Biochemist: Which surface of the target does the binder cover? The target is a bacterial tetratricopeptide repeat protein, possibly just one domain of it, and the binder is a nanobody.

Target sequence: MCPCITDFDGRSGWSRLAAEMTELDDALKQALTLGRAYYLKKEYARAEPYLVQVVEQHQSFADVYNMLGIVYHDQGQYQRAQRAFEAALRINPGYTDAALNLAVLYNDTGKYQAARDVYRQALDHSGAAPGQLDRFVKGKLANMYADLGEVWLSAGLYPEAVREYQRALELCPTFVDIRAKLANAHRDSGARDLAIAEYEEIVRQNPGFIPARLSLGLALQAAGRRDEAVGHWRAVLDLSPGNRSAEMYLKLAGADGAGEGRAP

Starting nanobody: EVQLVESGGGVVQPGGSLRLSCAASGSTIGSSSLAWYRQAPGKQRELVALITITGTTGSADSVKGRFTISRVNAKDTVYLQMNSLRPEDTALYYCYMGFRRRGVTYSYWGQGTLVTVSS

Folding the sequences together gives this model.
Amino acid sequence: MCPCITDFDGRSGWSRLAAEMTELDDALKQALTLGRAYYLKKEYARAEPYLVQVVEQHQSFADVYNMLGIVYHDQGQYQRAQRAFEAALRINPGYTDAALNLAVLYNDTGKYQAARDVYRQALDHSGAAPGQLDRFVKGKLANMYADLGEVWLSAGLYPEAVREYQRALELCPTFVDIRAKLANAHRDSGARDLAIAEYEEIVRQNPGFIPARLSLGLALQAAGRRDEAVGHWRAVLDLSPGNRSAEMYLKLAGADGAGEGRAP
Amino acid sequence: EVQLVESGGGVVQPGGSLRLSCAASGSTIGSSSLAWYRQAPGKQRELVALITITGTTGSADSVKGRFTISRVNAKDTVYLQMNSLRPEDTALYYCYMGFRRRGVTYSYWGQGTLVTVSS
């Protein structure tokens, strides 16, 4: 048996394939062996008919469906790829690689809600809580939610955008770039107190994040909280002397350092 | 109840051609996986060519470019066109049919047809 099927599961892929081979008669063992060999060489057109013949007769091998999904995706056959990854997940709902492949395919084809749903289902069946995912998978999915939020935002649908950014931050609470997008969406929709709260959280997590201090100051000033705004703009100048936005905002607020001169 | 009957084998000189036929009875082939296997004396049975339900084909490297599998569902017949035959192609050639029905996998083999390539 081939020991190099690490891209199915990374830990026991060759053992799982060996078990599948035991269930096949001799004729299909040869088809699967040849199909997999061509797949590993990335000769996907040659691999396809062998792998297809296996699943035509045995529809319980999630690993073979995942290989077919990758083969079809490489060939630009996105509907076939989608069906293959879906079949892999029906057989093994916790198949993380298949779920990620399908989520990426859905995202690339504009099916953002389907991407989230298939990912959530993989979580539920693996027994992991949403916060128990691998760090790479969390980051990938959080960015996919944020991308969907941008689509809603460009359509002027603030509540929908906010929901997607919040889902992203449930996965990755420390992604300050996404939290800034949430804060900006609240600001632009007129939810000033919510925007201030999110900018304050960015500053708490990353006190040196200058864009958030600048925007927080503007939001605080608009709320009549001038002294707090000035404090944030002065902190920007401590971090980046000569920051033009902070200097302008302090000047407009009448707080441009009258008692403590700042040389350029 | 399903029977596969191969025909078209025989003796041929190197470089020659043969066309093998496999007629299915007791079932239609339209929803079946089809293949040709061969077994040379003293060797394991090996896959030669396959054709999927949707008509996509594959062939073993040893016969690539020389052998072509095809199916005619209306005749319930699968073919193997063998060109540029070599002495190492001498073998008993078997038709294979597999399908899945109601969760059960069925596999059927023909009795084989002998191909001999000799001068």

Structural biologist: A mostly helical patch. With each chain numbered sequentially, the target offers nonpolar surface at A27, P49, Y50 and V52, alongside polar D25, R46, Q53, E56 and Q57. The nanobody meets it with all three CDRs and part of its framework. Every structure and outcome here is computed, and none has been checked by experiment.

Biochemist: What happens with I51T, in the nanobody's CDR2?

Structural biologist: It is expected to hurt. I51 hydrogen-bonds to target Q53 through its backbone, and with threonine the nanobody cannot be placed reliably. Threonine has the same backbone, so I infer that the larger, nonpolar side chain helps hold it in position.

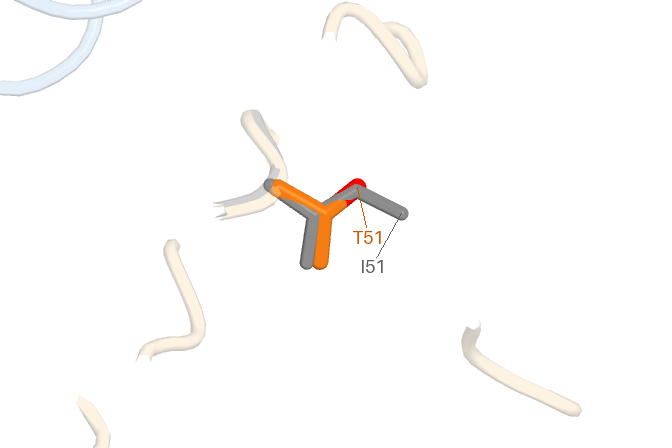
I51T laid onto the earlier pose, with the old side chain gray and the new one orange; target residues would be blue, but none is close enough to draw. Each close-up shows one of several predicted models, with close polar atoms joined by dashes; only those that persist from model to model count as bonds in the text.

Biochemist: And L50I in CDR2 with Y96R in CDR3?

Structural biologist: That pair is expected to hurt as well. L50 lies against target P49, Y50 and Q53, while Y96 touches A27 and hydrogen-bonds to Q57. The variant's binding position is uncertain. Either the earlier branch of isoleucine or the swap of a ring for a charge could be responsible.

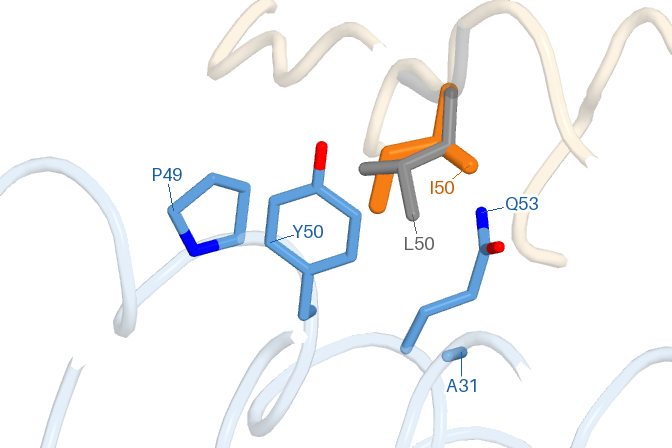
L50I laid onto the earlier pose, with target A31, P49, Y50 and Q53.

Biochemist: What about V104T in CDR3?

Structural biologist: No real change is expected, so it is not kept. Neither valine nor the similarly shaped threonine makes lasting contact with the target. Elsewhere, nanobody K64 stops resting against target R46, at no evident cost.

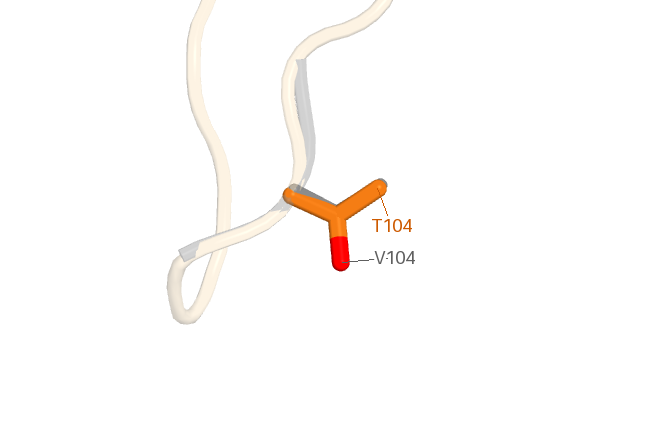
V104T, with no target residue close enough to draw.

Biochemist: How does G30S in CDR1 fare?

Structural biologist: It is expected to help, and becomes the best design so far. The contacts don't explain why: neither residue steadily touches the target, and nanobody L47 even loses its contact with target A31. Serine might restrain a flexible loop, but that is a guess.

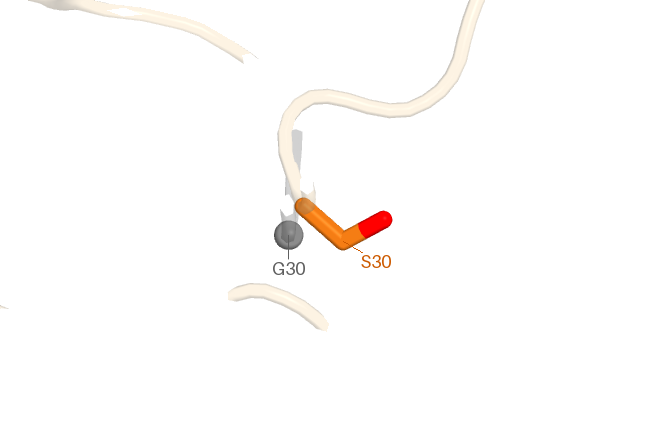
G30S, with no target residue close enough to draw.

Biochemist: With S30 in place, what does G98I do in CDR3?

Structural biologist: The prediction is that it hurts badly. G98 only grazes target Q57, and isoleucine leaves the complex without a dependable arrangement. There may be no room for a branched side chain, or the loop may need glycine's backbone freedom.

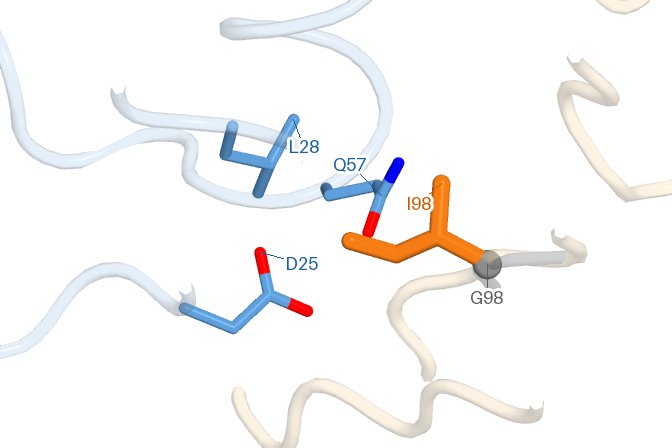
G98I laid onto the earlier pose, with target D25, L28 and Q57.

Biochemist: And G98W together with S107R, also in CDR3?

Structural biologist: This too is expected to hurt a great deal. Bulk again replaces the glycine beside target Q57, and arginine replaces a serine that hydrogen-bonds to target D25. Arginine could in principle pair with that aspartate, but no trustworthy pose emerges. Crowding is plausible at either position.

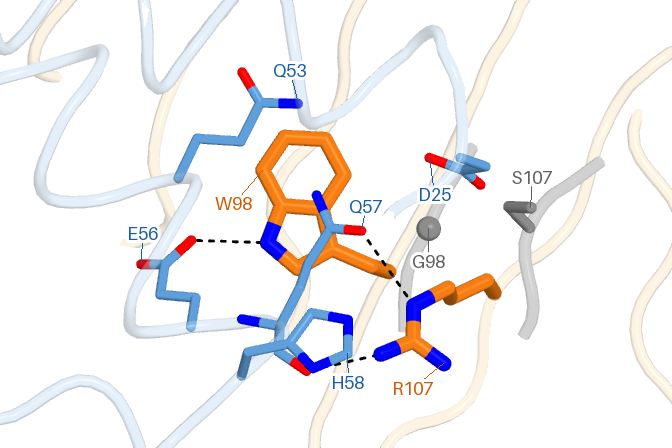
G98W and S107R, with target D25, Q53, E56, Q57 and H58.

Biochemist: Back in CDR2, what about I51L?

Structural biologist: Leucine is expected to hurt severely. The docking becomes too uncertain to show whether the backbone bond to target Q53 survives. Leucine keeps isoleucine's greasiness and threonine keeps its early branch, yet both fall short, which suggests this position needs the two together.

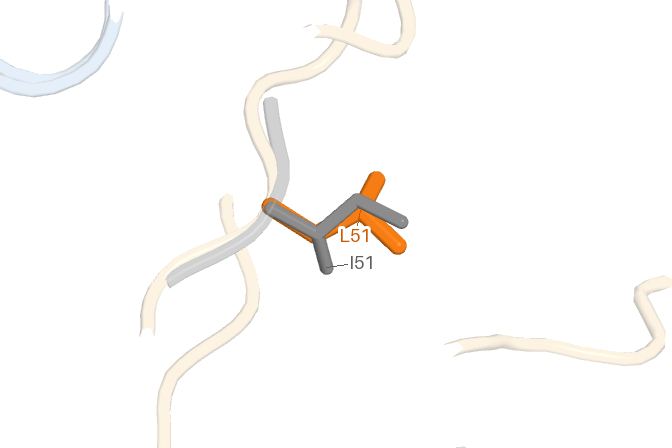
I51L laid onto the earlier pose, with no target residue close enough to draw.

Biochemist: What comes of S33G in CDR1?

Structural biologist: It is expected to hurt substantially. In the best design so far, S33 nestles against target Q53 and Q57 and hydrogen-bonds to E56. Glycine has no hydroxyl to offer and loosens the backbone, either of which could explain why the nanobody finds no clear placement.

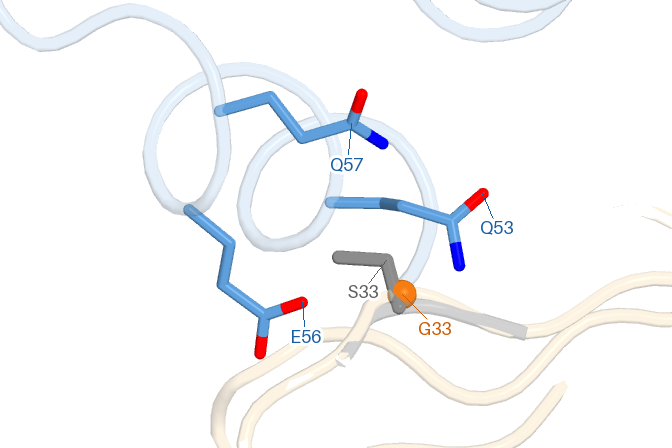
S33G laid onto the earlier pose, with target Q53, E56 and Q57.

Biochemist: Suppose S33I is combined with S107A?

Structural biologist: The combination is expected to hurt heavily. It removes the hydroxyls that bond to target E56 and D25, respectively, and the resulting pose is unreliable. Nonpolar side chains are poor partners for carboxylates, though I can't divide the loss between the replacements.

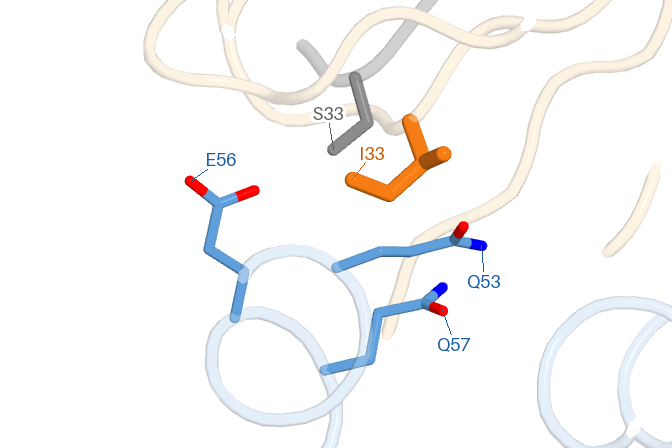
S33I, with target Q53, E56 and Q57.

Biochemist: How about G58A in CDR2 with R100N in CDR3?

Structural biologist: Together they are expected to help, and both join S30 in the best design so far. G58 merely brushes target P49 and Y50, whereas alanine's methyl settles against their rings. R100 lies along target Q57 and Q59; the shorter asparagine gives up Q59, stays against Q57 and hydrogen-bonds to its backbone. Both look sensible, but neither is tested alone.

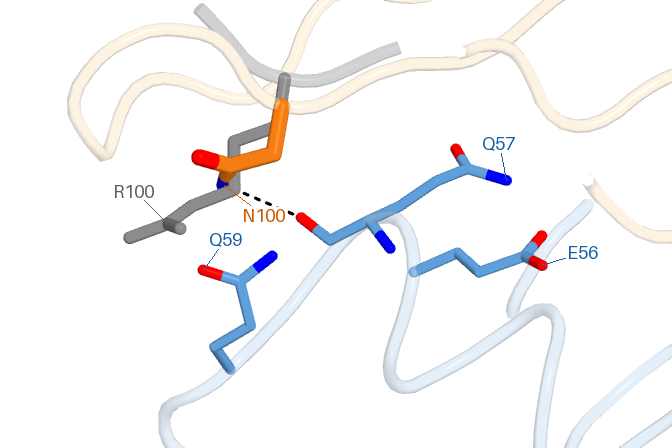
R100N, with target E56, Q57 and Q59.

Biochemist: From there, what do S33E in CDR1 and I53M in CDR2 do?

Structural biologist: They are expected to hurt considerably. Nanobody S33 and I53 both engage target E56, the serine by a hydrogen bond and the isoleucine by side-chain contact and a backbone bond. The variant cannot be positioned with confidence. Glutamate may repel E56, but methionine could contribute too.

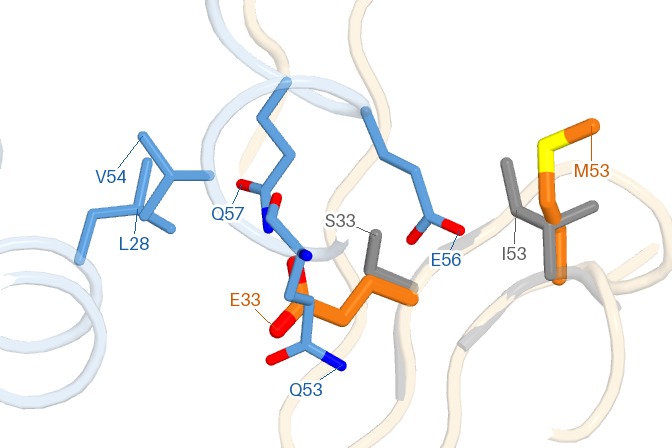
S33E and I53M laid onto the earlier pose, with target L28, Q53, V54, E56 and Q57.

Biochemist: And Y96L by itself, in CDR3?

Structural biologist: Expect it to hurt a lot. Y96 rests against target A27 and Q57 and hydrogen-bonds to Q57, while the leucine variant has no convincing binding mode. Leucine is shorter and lacks both ring and hydroxyl. Arginine also lacks them, so the earlier variant is consistent with a need for tyrosine's shape and polar tip.

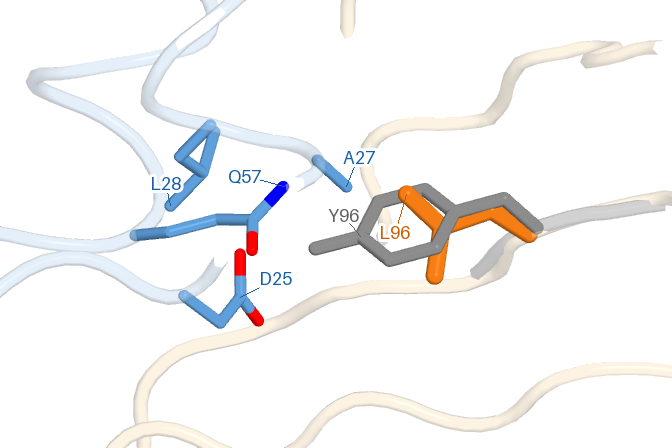
Y96L, with target D25, A27, L28 and Q57.

Biochemist: What about L50F in CDR2 plus F99V in CDR3?

Structural biologist: These are expected to hurt sharply. L50 fits against target P49, Y50 and Q53, F99 only skims Q57, and the variant's pose is left in doubt. Both variants that alter L50 lose ground, perhaps because leucine's shape suits that spot, but each carries a second replacement.

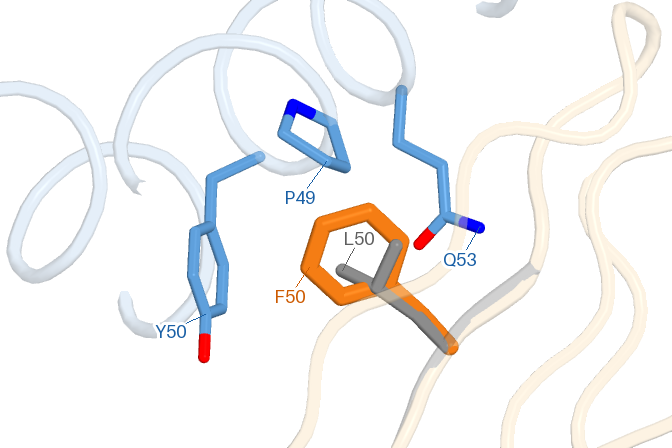
L50F laid onto the earlier pose, with target P49, Y50 and Q53.

Biochemist: How does T56M in CDR2 turn out?

Structural biologist: Methionine is expected to help, and is added to the best design so far. Threonine touches only target P49, while methionine spreads across E48, P49 and V52. Its long, flexible, nonpolar chain probably covers exposed helix surface that threonine cannot reach.

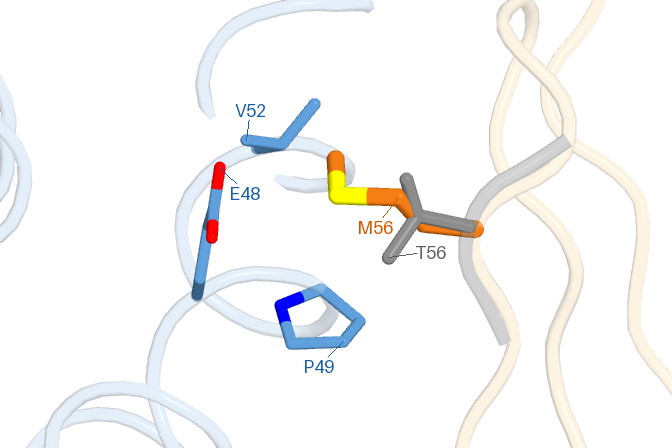
T56M, with target E48, P49 and V52.

Biochemist: And T54L, in the same loop?

Structural biologist: That one is expected to hurt greatly. Threonine and leucine alike make only glancing contact with target E56. Elsewhere, however, nanobody I51 loses its backbone bond to target Q53, and nanobody Y96 loses a hydrogen bond it has formed with target D25. I infer that leucine disturbs CDR2 and shifts how the nanobody sits.

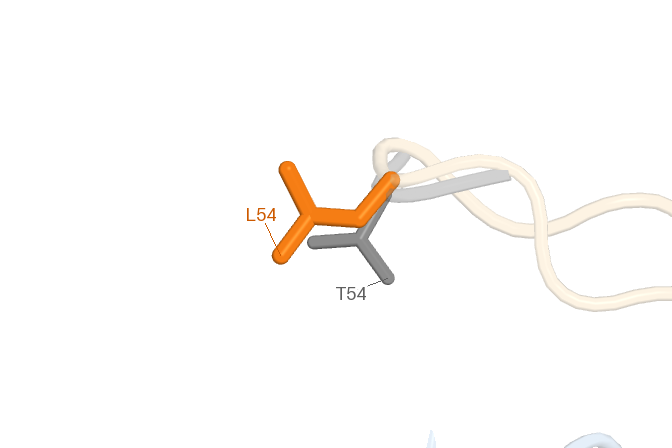
T54L, with no target residue close enough to draw.

Biochemist: Which design is best overall?

Structural biologist: The one carrying G30S, T56M, G58A and R100N. It is predicted to be far better than the start, although its modelled interface is only moderately confident.

Final nanobody: EVQLVESGGGVVQPGGSLRLSCAASGSTISSSSLAWYRQAPGKQRELVALITITGMTASADSVKGRFTISRVNAKDTVYLQMNSLRPEDTALYYCYMGFNRRGVTYSYWGQGTLVTVSS

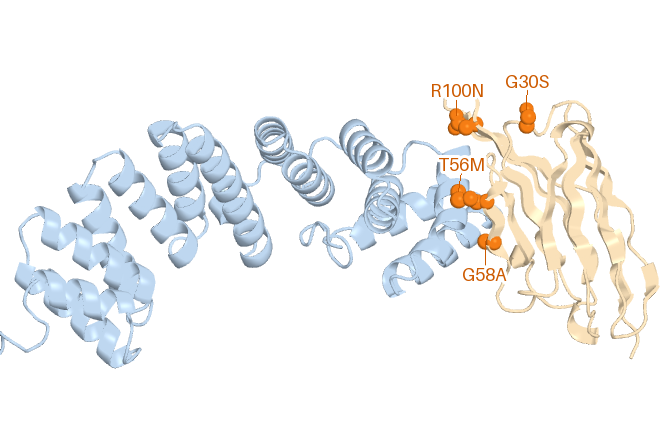
The whole final complex, with the target pale blue, the nanobody pale orange and the side chains that differ from the start as orange spheres.

Biochemist: So what does this target want from a binder?

Structural biologist: The predictions favor nonpolar coverage around target P49, Y50 and V52, supplied by nanobody L50, a long M56 and a small A58. Toward target D25, E56 and Q57, they favor neutral hydrogen-bonding side chains: serines at nanobody 33 and 107, tyrosine at 96 and asparagine at 100. Of these, only positions 33, 56 and 96 are tested singly. The framework also contributes, with Y37 and W109 against target A27 and D61 paired with target R46, though none of those is varied.

Nanobody positions with little side-chain contact matter too: the predictions prefer S30, I51, T54 and G98. They argue against bulk at 98, leucine at 51 or 54, and stripping the serine at 33 or the tyrosine at 96.